Biochemist: This Streptomyces VOC family protein offers a surface mixing charged side chains with aromatic and aliphatic ones. How does a nanobody cover the greasy parts without leaving charges unsatisfied?
The target is: MSALDFYAHVATRGDALGAGLGADPDAWEAVLGAQCLDVPGGGLLRRDYGLVEINFSVGQPGRQGRMACFGFGVKIQPLLYVPSADMVPPALTQKHGDFATRVRFGELQAAILALGHTIELDTDNTSRDTDCYRVSDSAARIHVITDPDPYGSGAPDPDGHQVGDVWSIDL
The starting nanobody is: QVQLVESGGGLVQPRGSLRLSCAASGFQGHTKLNSWYRQAPGKEREMVSTINVHSQSPNYSDSVKGRFTISRDNAKNTVYLHMNSLKPEDTAVYYCNANMWLYFPWGQGTQVTVSS

Here is the predicted structure of the unmutated complex.
Amino acid sequence: MSALDFYAHVATRGDALGAGLGADPDAWEAVLGAQCLDVPGGGLLRRDYGLVEINFSVGQPGRQGRMACFGFGVKIQPLLYVPSADMVPPALTQKHGDFATRVRFGELQAAILALGHTIELDTDNTSRDTDCYRVSDSAARIHVITDPDPYGSGAPDPDGHQVGDVWSIDL
Amino acid sequence: QVQLVESGGGLVQPRGSLRLSCAASGFQGHTKLNSWYRQAPGKEREMVSTINVHSQSPNYSDSVKGRFTISRDNAKNTVYLHMNSLKPEDTAVYYCNANMWLYFPWGQGTQVTVSS
Repeated sequence: MSALDFYAHVATRGDALGAGLGADPDAWEAVLGAQCLDVPGGGLLRRDYGLVEINFSVGQPGRQGRMACFGFGVKIQPLLYVPSADMVPPALTQKHGDFATRVRFGELQAAILALGHTIELDTDNTSRDTDCYRVSDSAARIHVITDPDPYGSGAPDPDGHQVGDVWSIDL
Repeated sequence: QVQLVESGGGLVQPRGSLRLSCAASGFQGHTKLNSWYRQAPGKEREMVSTINVHSQSPNYSDSVKGRFTISRDNAKNTVYLHMNSLKPEDTAVYYCNANMWLYFPWGQGTQVTVSS
């Protein structure tokens, strides 16, 4: 199982190692481990594993009175400047091997198509710096860099971002 | 790297109102969630509110529910926190952290002070 297989799985199935939307904090900890940063806030919780960021709240539809994940993201962009050992939870490295510093959209798209899903541009969520893609039968959005100066400096990106790099996969 | 700048803080009377803004410098990449946080003197930083970028679905901490409203202007890629019925316990530095990795250093924030 490669890192590309992990990304394609998140994009098509909406889970990371079996945890996804609606899962509680214990379910996410069971798959990603206990080493994370938490910021709580009275019925809210953000949990950050580096590559994976998870957000929980009480009072979600169908989850009244229980804390449940209402969104999570796979933050690929920082791999260009943060060592993967600091970004990637060991549970993912153990299953998927090395996580490359760069993910090219063409390769991710091919992997998603091979799983029997289609991809289309989501024009309502495309920005000046990125395109946003919707995956068939999935709540996922894939953000892809279209501007090599994503920080607006007017100069080449010092972090080395390129057109066609995947920024993130978000549920 | 994305640079997030909070603004709109100030000194306000109890039951007053303020609107905070969070503007990104340069890259406007989308995530599903944008959030506001606050840190009062001597306290841990806490979440105040989040909004899902795609659905515009908001969530609030229990301490601000019914008084604060988070919104996003997608065209401007700007997140707002509308604060009403302000109380002295809302006194804090407020931060936004849209798409930011929590291990990344937080910005300067914007000070909100609710006088007695």

Structural biologist: Every structure and outcome here is computed, and none is measured. Numbering runs sequentially along each chain, without an antibody scheme. Each variant is compared with its parent, the best design so far.

Biochemist: Does G26S/F27S, in CDR1, reduce the binder's affinity?

Structural biologist: Yes, predicted affinity falls. Binder F27 packs against target D129, P150 and W167, whereas serine only grazes that patch, and the pose shifts. Losing the ring is a plausible cause, though G26S may contribute.

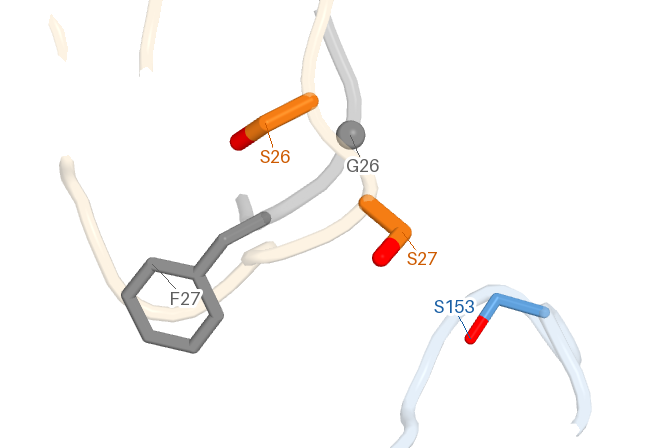
G26S/F27S near target S153, with the old binder overlaid on the new pose, old side chains gray, new ones orange and target residues blue. Dashes in these pictures mark polar contacts in a single prediction; some don't hold up in repeat predictions, and the text doesn't count them.

Biochemist: How does T50W/V53N, in CDR2, compare with the parent?

Structural biologist: It probably underperforms badly. Tryptophan gains packing on target N55 and F70, while position 53 still only brushes target N125. Binder V2, Q28 and H30 change or lose partners, so the added bulk may disturb the fit elsewhere.

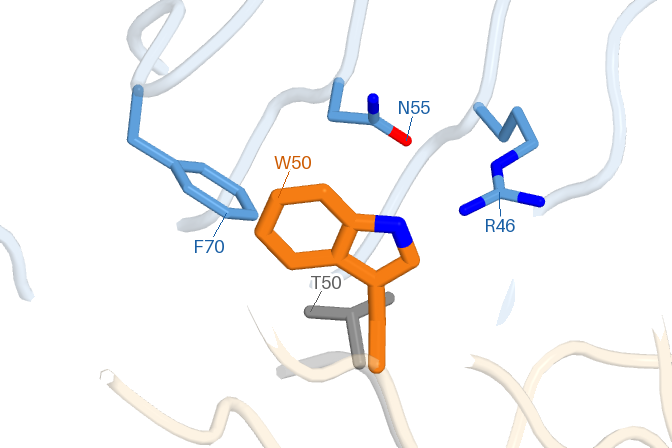
T50W with target R46, N55 and F70.

Biochemist: Would dropping H30S/K32N mean missing a better binder?

Structural biologist: No, predicted binding declines. Binder K32 lies against target D170 and hydrogen-bonds to the L171 backbone; the shorter, neutral asparagine does neither. Position 30 also trades target H143 for T130, so either substitution could be responsible.

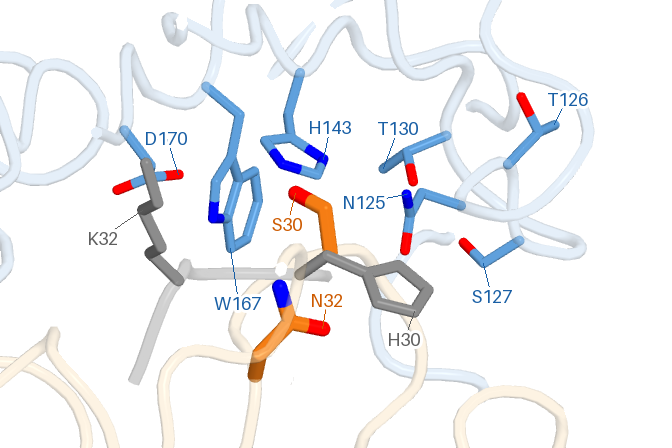
H30S/K32N with target T130, H143 and D170.

Biochemist: Would G29E bind less well than the parent?

Structural biologist: Yes, far less well in the prediction. Glycine hardly touches the target. Glutamate forms a salt bridge with target R128 but sits near D129, another acid. Repulsion may cancel the gain, or CDR1 may need glycine's flexibility.

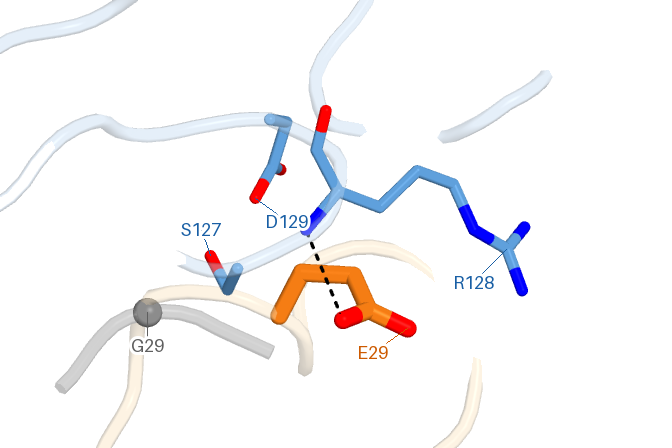
G29E with target R128 and D129, the old binder overlaid on the new pose.

Biochemist: Does K32Y/Y103E weaken binding?

Structural biologist: Yes, the predicted loss is large. Tyrosine gives up lysine's contacts with target D170 and L171 for a hydrogen bond to the N125 backbone. In CDR3, position 103 goes from having no stable partner to placing an acid near target D48. Both look unfavorable, and the pose moves.

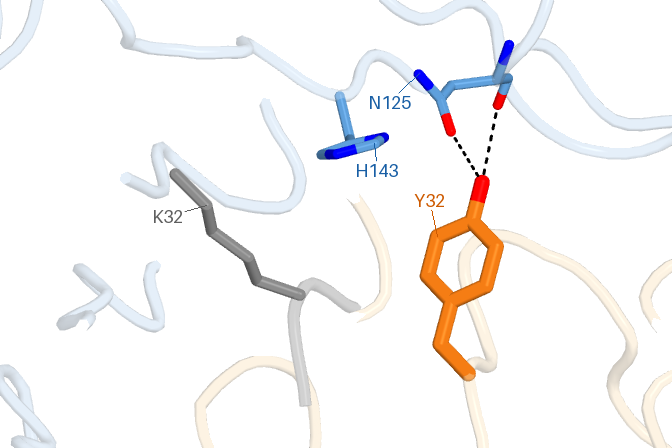
K32Y with target N125 and H143, the old binder overlaid on the new pose.

Biochemist: How does N59H measure up?

Structural biologist: It probably matches the parent, which stays. Like asparagine, histidine at this CDR2 position hydrogen-bonds to target S57 and rests on F70. The pose shifts, but the local job is still done.

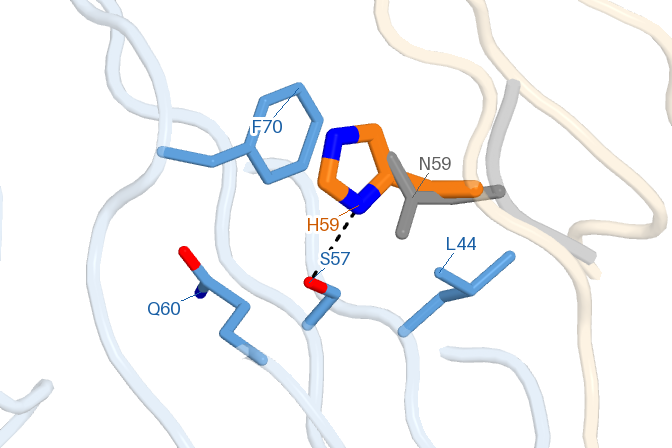
N59H with target S57 and F70.

Biochemist: I'm tempted to skip G29S/L102Y. Would I miss anything?

Structural biologist: No, modelled binding drops sharply. Serine gains a hydrogen bond to target D129, but tyrosine loses leucine's packing on target L37 and D48, and the binder repositions. The ring may fit poorly, although replacing G29 is again a suspect.

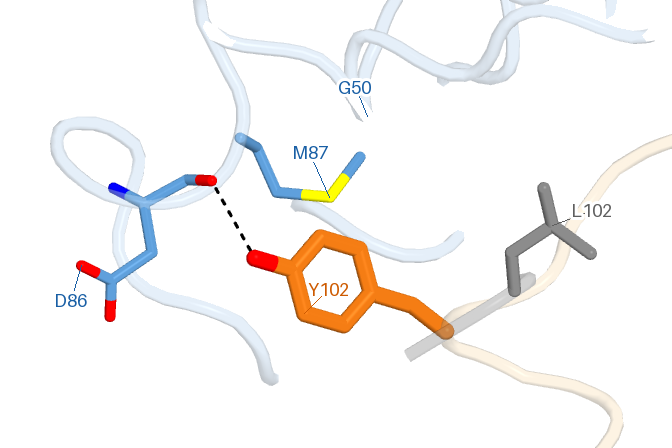
L102Y with target G50, D86 and M87, the old binder overlaid on the new pose.

Biochemist: Would W101P bind less well?

Structural biologist: No, it is predicted to bind better and becomes the parent. Tryptophan lies on target V82 and M87; proline sits on P78 instead. Binder N97 gains a hydrogen bond to target R46, and N99 meets target K75. Proline restricts the backbone, so it may hold CDR3 in a shape that suits its neighbors.

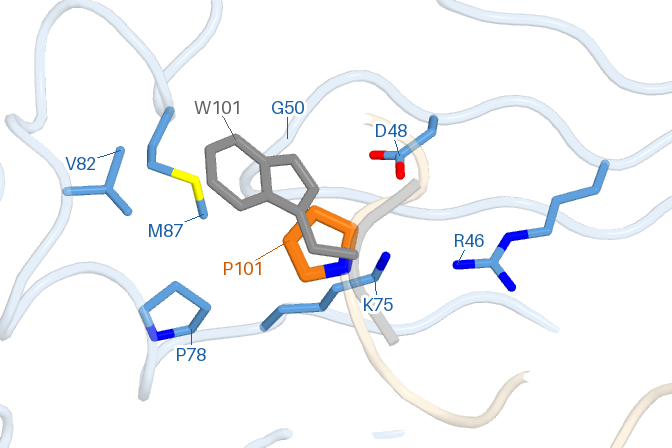
W101P with target P78, V82 and M87.

Biochemist: Does F27I/N99S lower affinity?

Structural biologist: Yes, considerably, by prediction. Serine keeps asparagine's contact with target K75 and adds a hydrogen bond to E53. But isoleucine loses phenylalanine's packing on target D129, I145, P150, Y151 and W167 as the pose shifts. That suggests a flat ring matters beyond hydrophobicity, though neither substitution is isolated.

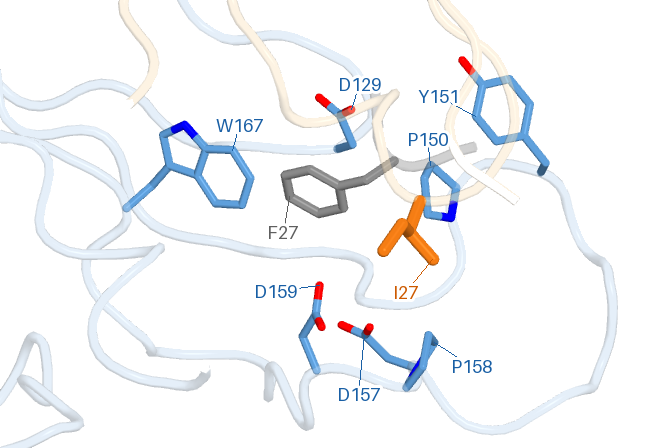
F27I with target P150, Y151, D159 and W167.

Biochemist: How does H30S alone compare?

Structural biologist: It probably falls far short. Histidine hydrogen-bonds to target H143 and packs on H143 and W167. Serine makes backbone hydrogen bonds to target D129 and W167 but leaves H143, and binder N97 and M100 lose their bonds to target R46. The cost may therefore extend beyond CDR1.

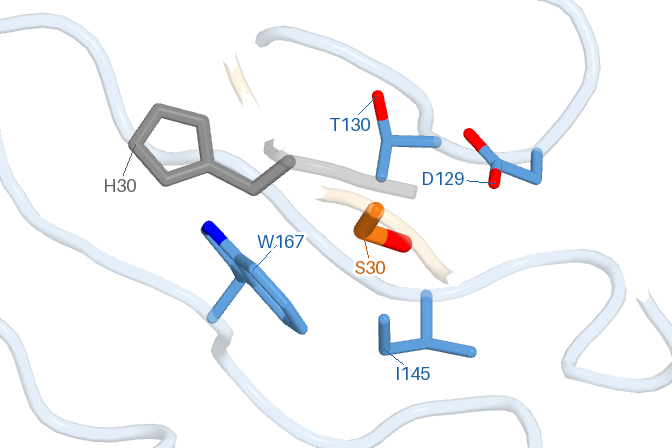
H30S with target D129, T130 and W167, the old binder overlaid on the new pose.

Biochemist: Would leaving out A98P forfeit a better binder?

Structural biologist: No, expected binding is much weaker. Alanine has no stable contact, and proline gains a backbone hydrogen bond to target R46. However, the pose shifts and binder F27 leaves target D129 and W167. Stiffening CDR3 here may force an unsuitable shape.

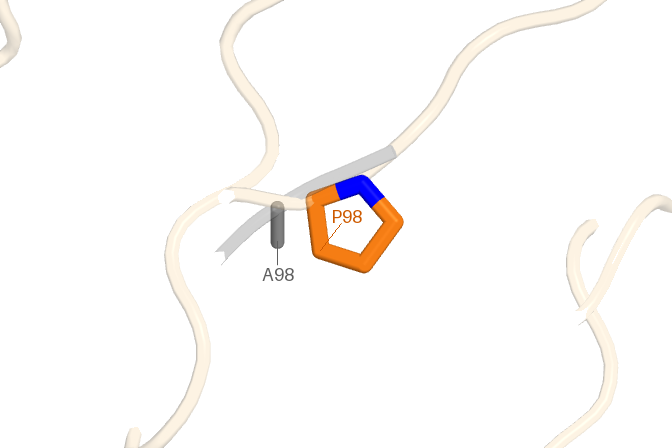
A98P, with no target residue close enough to draw.

Biochemist: Would N99H/L102P bind less well?

Structural biologist: Yes, it is predicted to be far weaker, and its placement is too uncertain to read contacts. In the parent, N99 touches target K75, while L102 packs on target V39, R46 and D48 and hydrogen-bonds to D48 through its backbone. Proline lacks an amide hydrogen and might disrupt that bond.

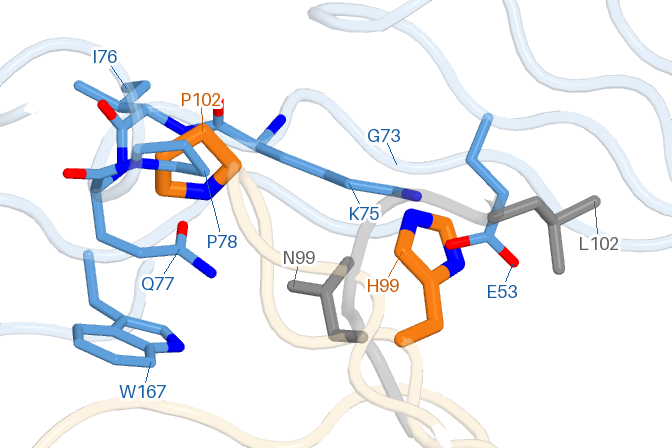
N99H/L102P overlaid on the parent's pose, with target E53, K75 and P78.

Biochemist: Does H30I/P101Y cost affinity?

Structural biologist: Yes, computed affinity is lower. Isoleucine packs on target D129, T130, P150 and W167 but cannot reproduce histidine's hydrogen bond to H143. Tyrosine gives up proline's seat on target P78 for glancing contacts. Either could account for the decline.

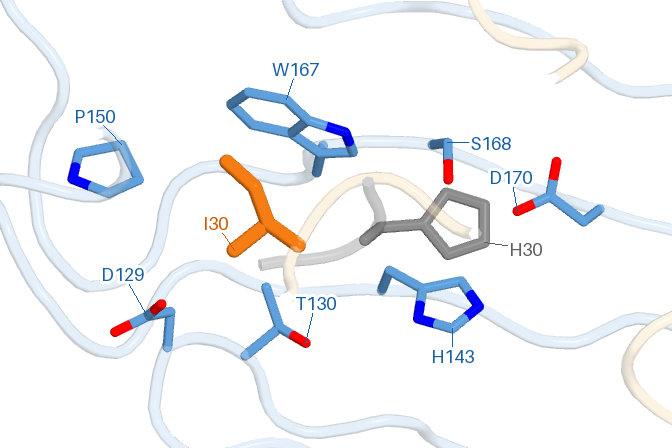
H30I with target D129, H143, P150 and W167.

Biochemist: Where does H54E/Y103R stand against the parent?

Structural biologist: It probably outperforms it, and both substitutions carry forward. Position 103 exchanges packing on target M87 for a salt bridge with D48 and hydrogen bonds to the D48 and D86 backbones. In CDR2, glutamate keeps histidine's contact with target N125 but loses R141. Charge complementarity at 103 fits the earlier Y103E result, although both come with a second substitution.

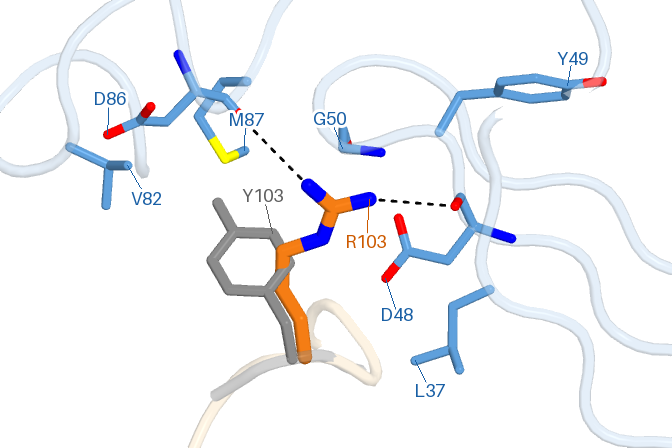
Y103R with target D48, D86 and M87.

Biochemist: If I drop G26H/H30G, do I miss a better binder?

Structural biologist: Yes, predicted binding improves, making this the parent. Position 26 barely reaches the target either way. Binder H30 only skims target H143 in the preceding design, so it may have little to lose, and glycine makes a backbone hydrogen bond to target W167. Binder E54 now bonds to target H143, despite nearby D170, and binder N52 to the target L171 backbone. Neither substitution can claim sole credit.

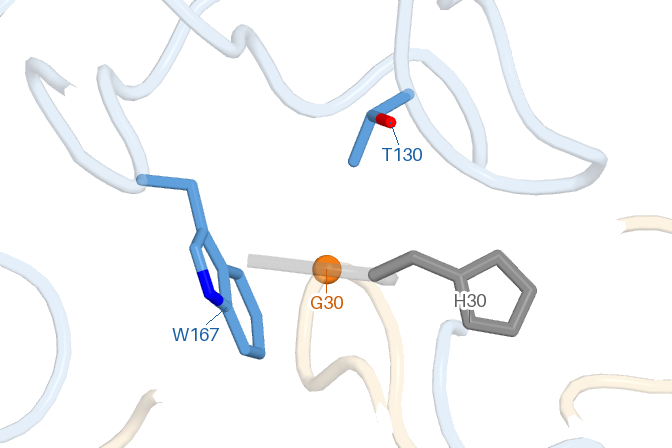
H30G with target T130 and W167, the old binder overlaid on the new pose.

Biochemist: Would N99W bind less well?

Structural biologist: Yes, much less well, as modelled. Tryptophan retains the backbone hydrogen bond to target K75 and adds packing on G73 and K75, but binder G30 and N52 lose their bonds to target W167 and L171. Its bulk may unsettle the other loops.

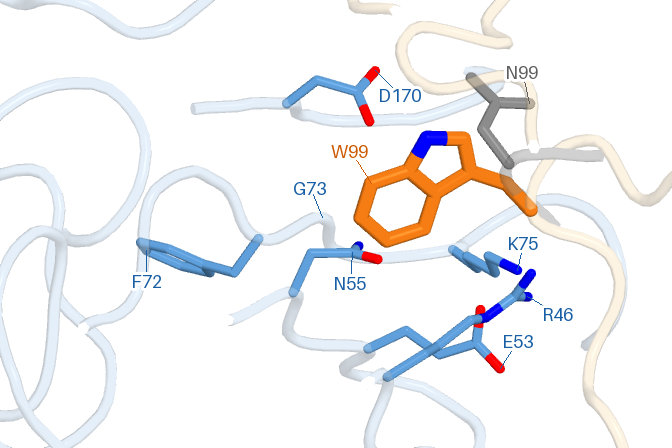
N99W with target G73, K75 and D170.

Biochemist: Which design comes out best?

Structural biologist: The one carrying G26H/H30G/H54E/W101P/Y103R, predicted to bind far better than the start, with a confidently modelled interface.
Its sequence is: QVQLVESGGGLVQPRGSLRLSCAASHFQGGTKLNSWYRQAPGKEREMVSTINVESQSPNYSDSVKGRFTISRDNAKNTVYLHMNSLKPEDTAVYYCNANMPLRFPWGQGTQVTVSS

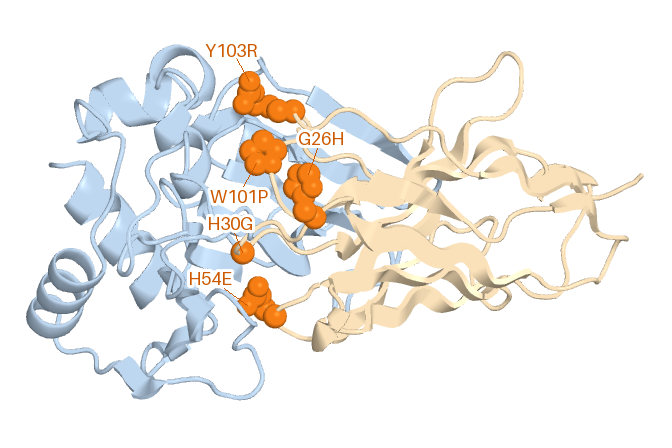
The final complex, with the target pale blue, the binder pale orange and side chains that differ from the start as orange spheres.

Biochemist: So what does this target want from a binder?

Structural biologist: The predictions favor a CDR3 whose backbone hydrogen-bonds to target R46, D48 and K75, with proline at binder position 101 against target P78 and leucine at 102 against target L37. Arginine looks preferable to an acid at 103, although the final model shows it packing on target V82 without the salt bridge.

In CDR1 they favor phenylalanine at 27 and glycine at 29. Glycine at 30, alongside H26, works once E54 and R103 are present. In CDR2, binder T50, N52 and N59 cover target F70, with histidine tolerated at 59, and E54 bonds to target H143. Framework Y37, M47 and D62 hold the target stretch from V39 to R46 in both the starting and final designs.

They disfavor proline at 98, tryptophan at 99 and serine at 30, and, less certainly, bulk at 50 or replacing binder K32 or L102. A new local contact often fails to pay when the other loops lose their grip.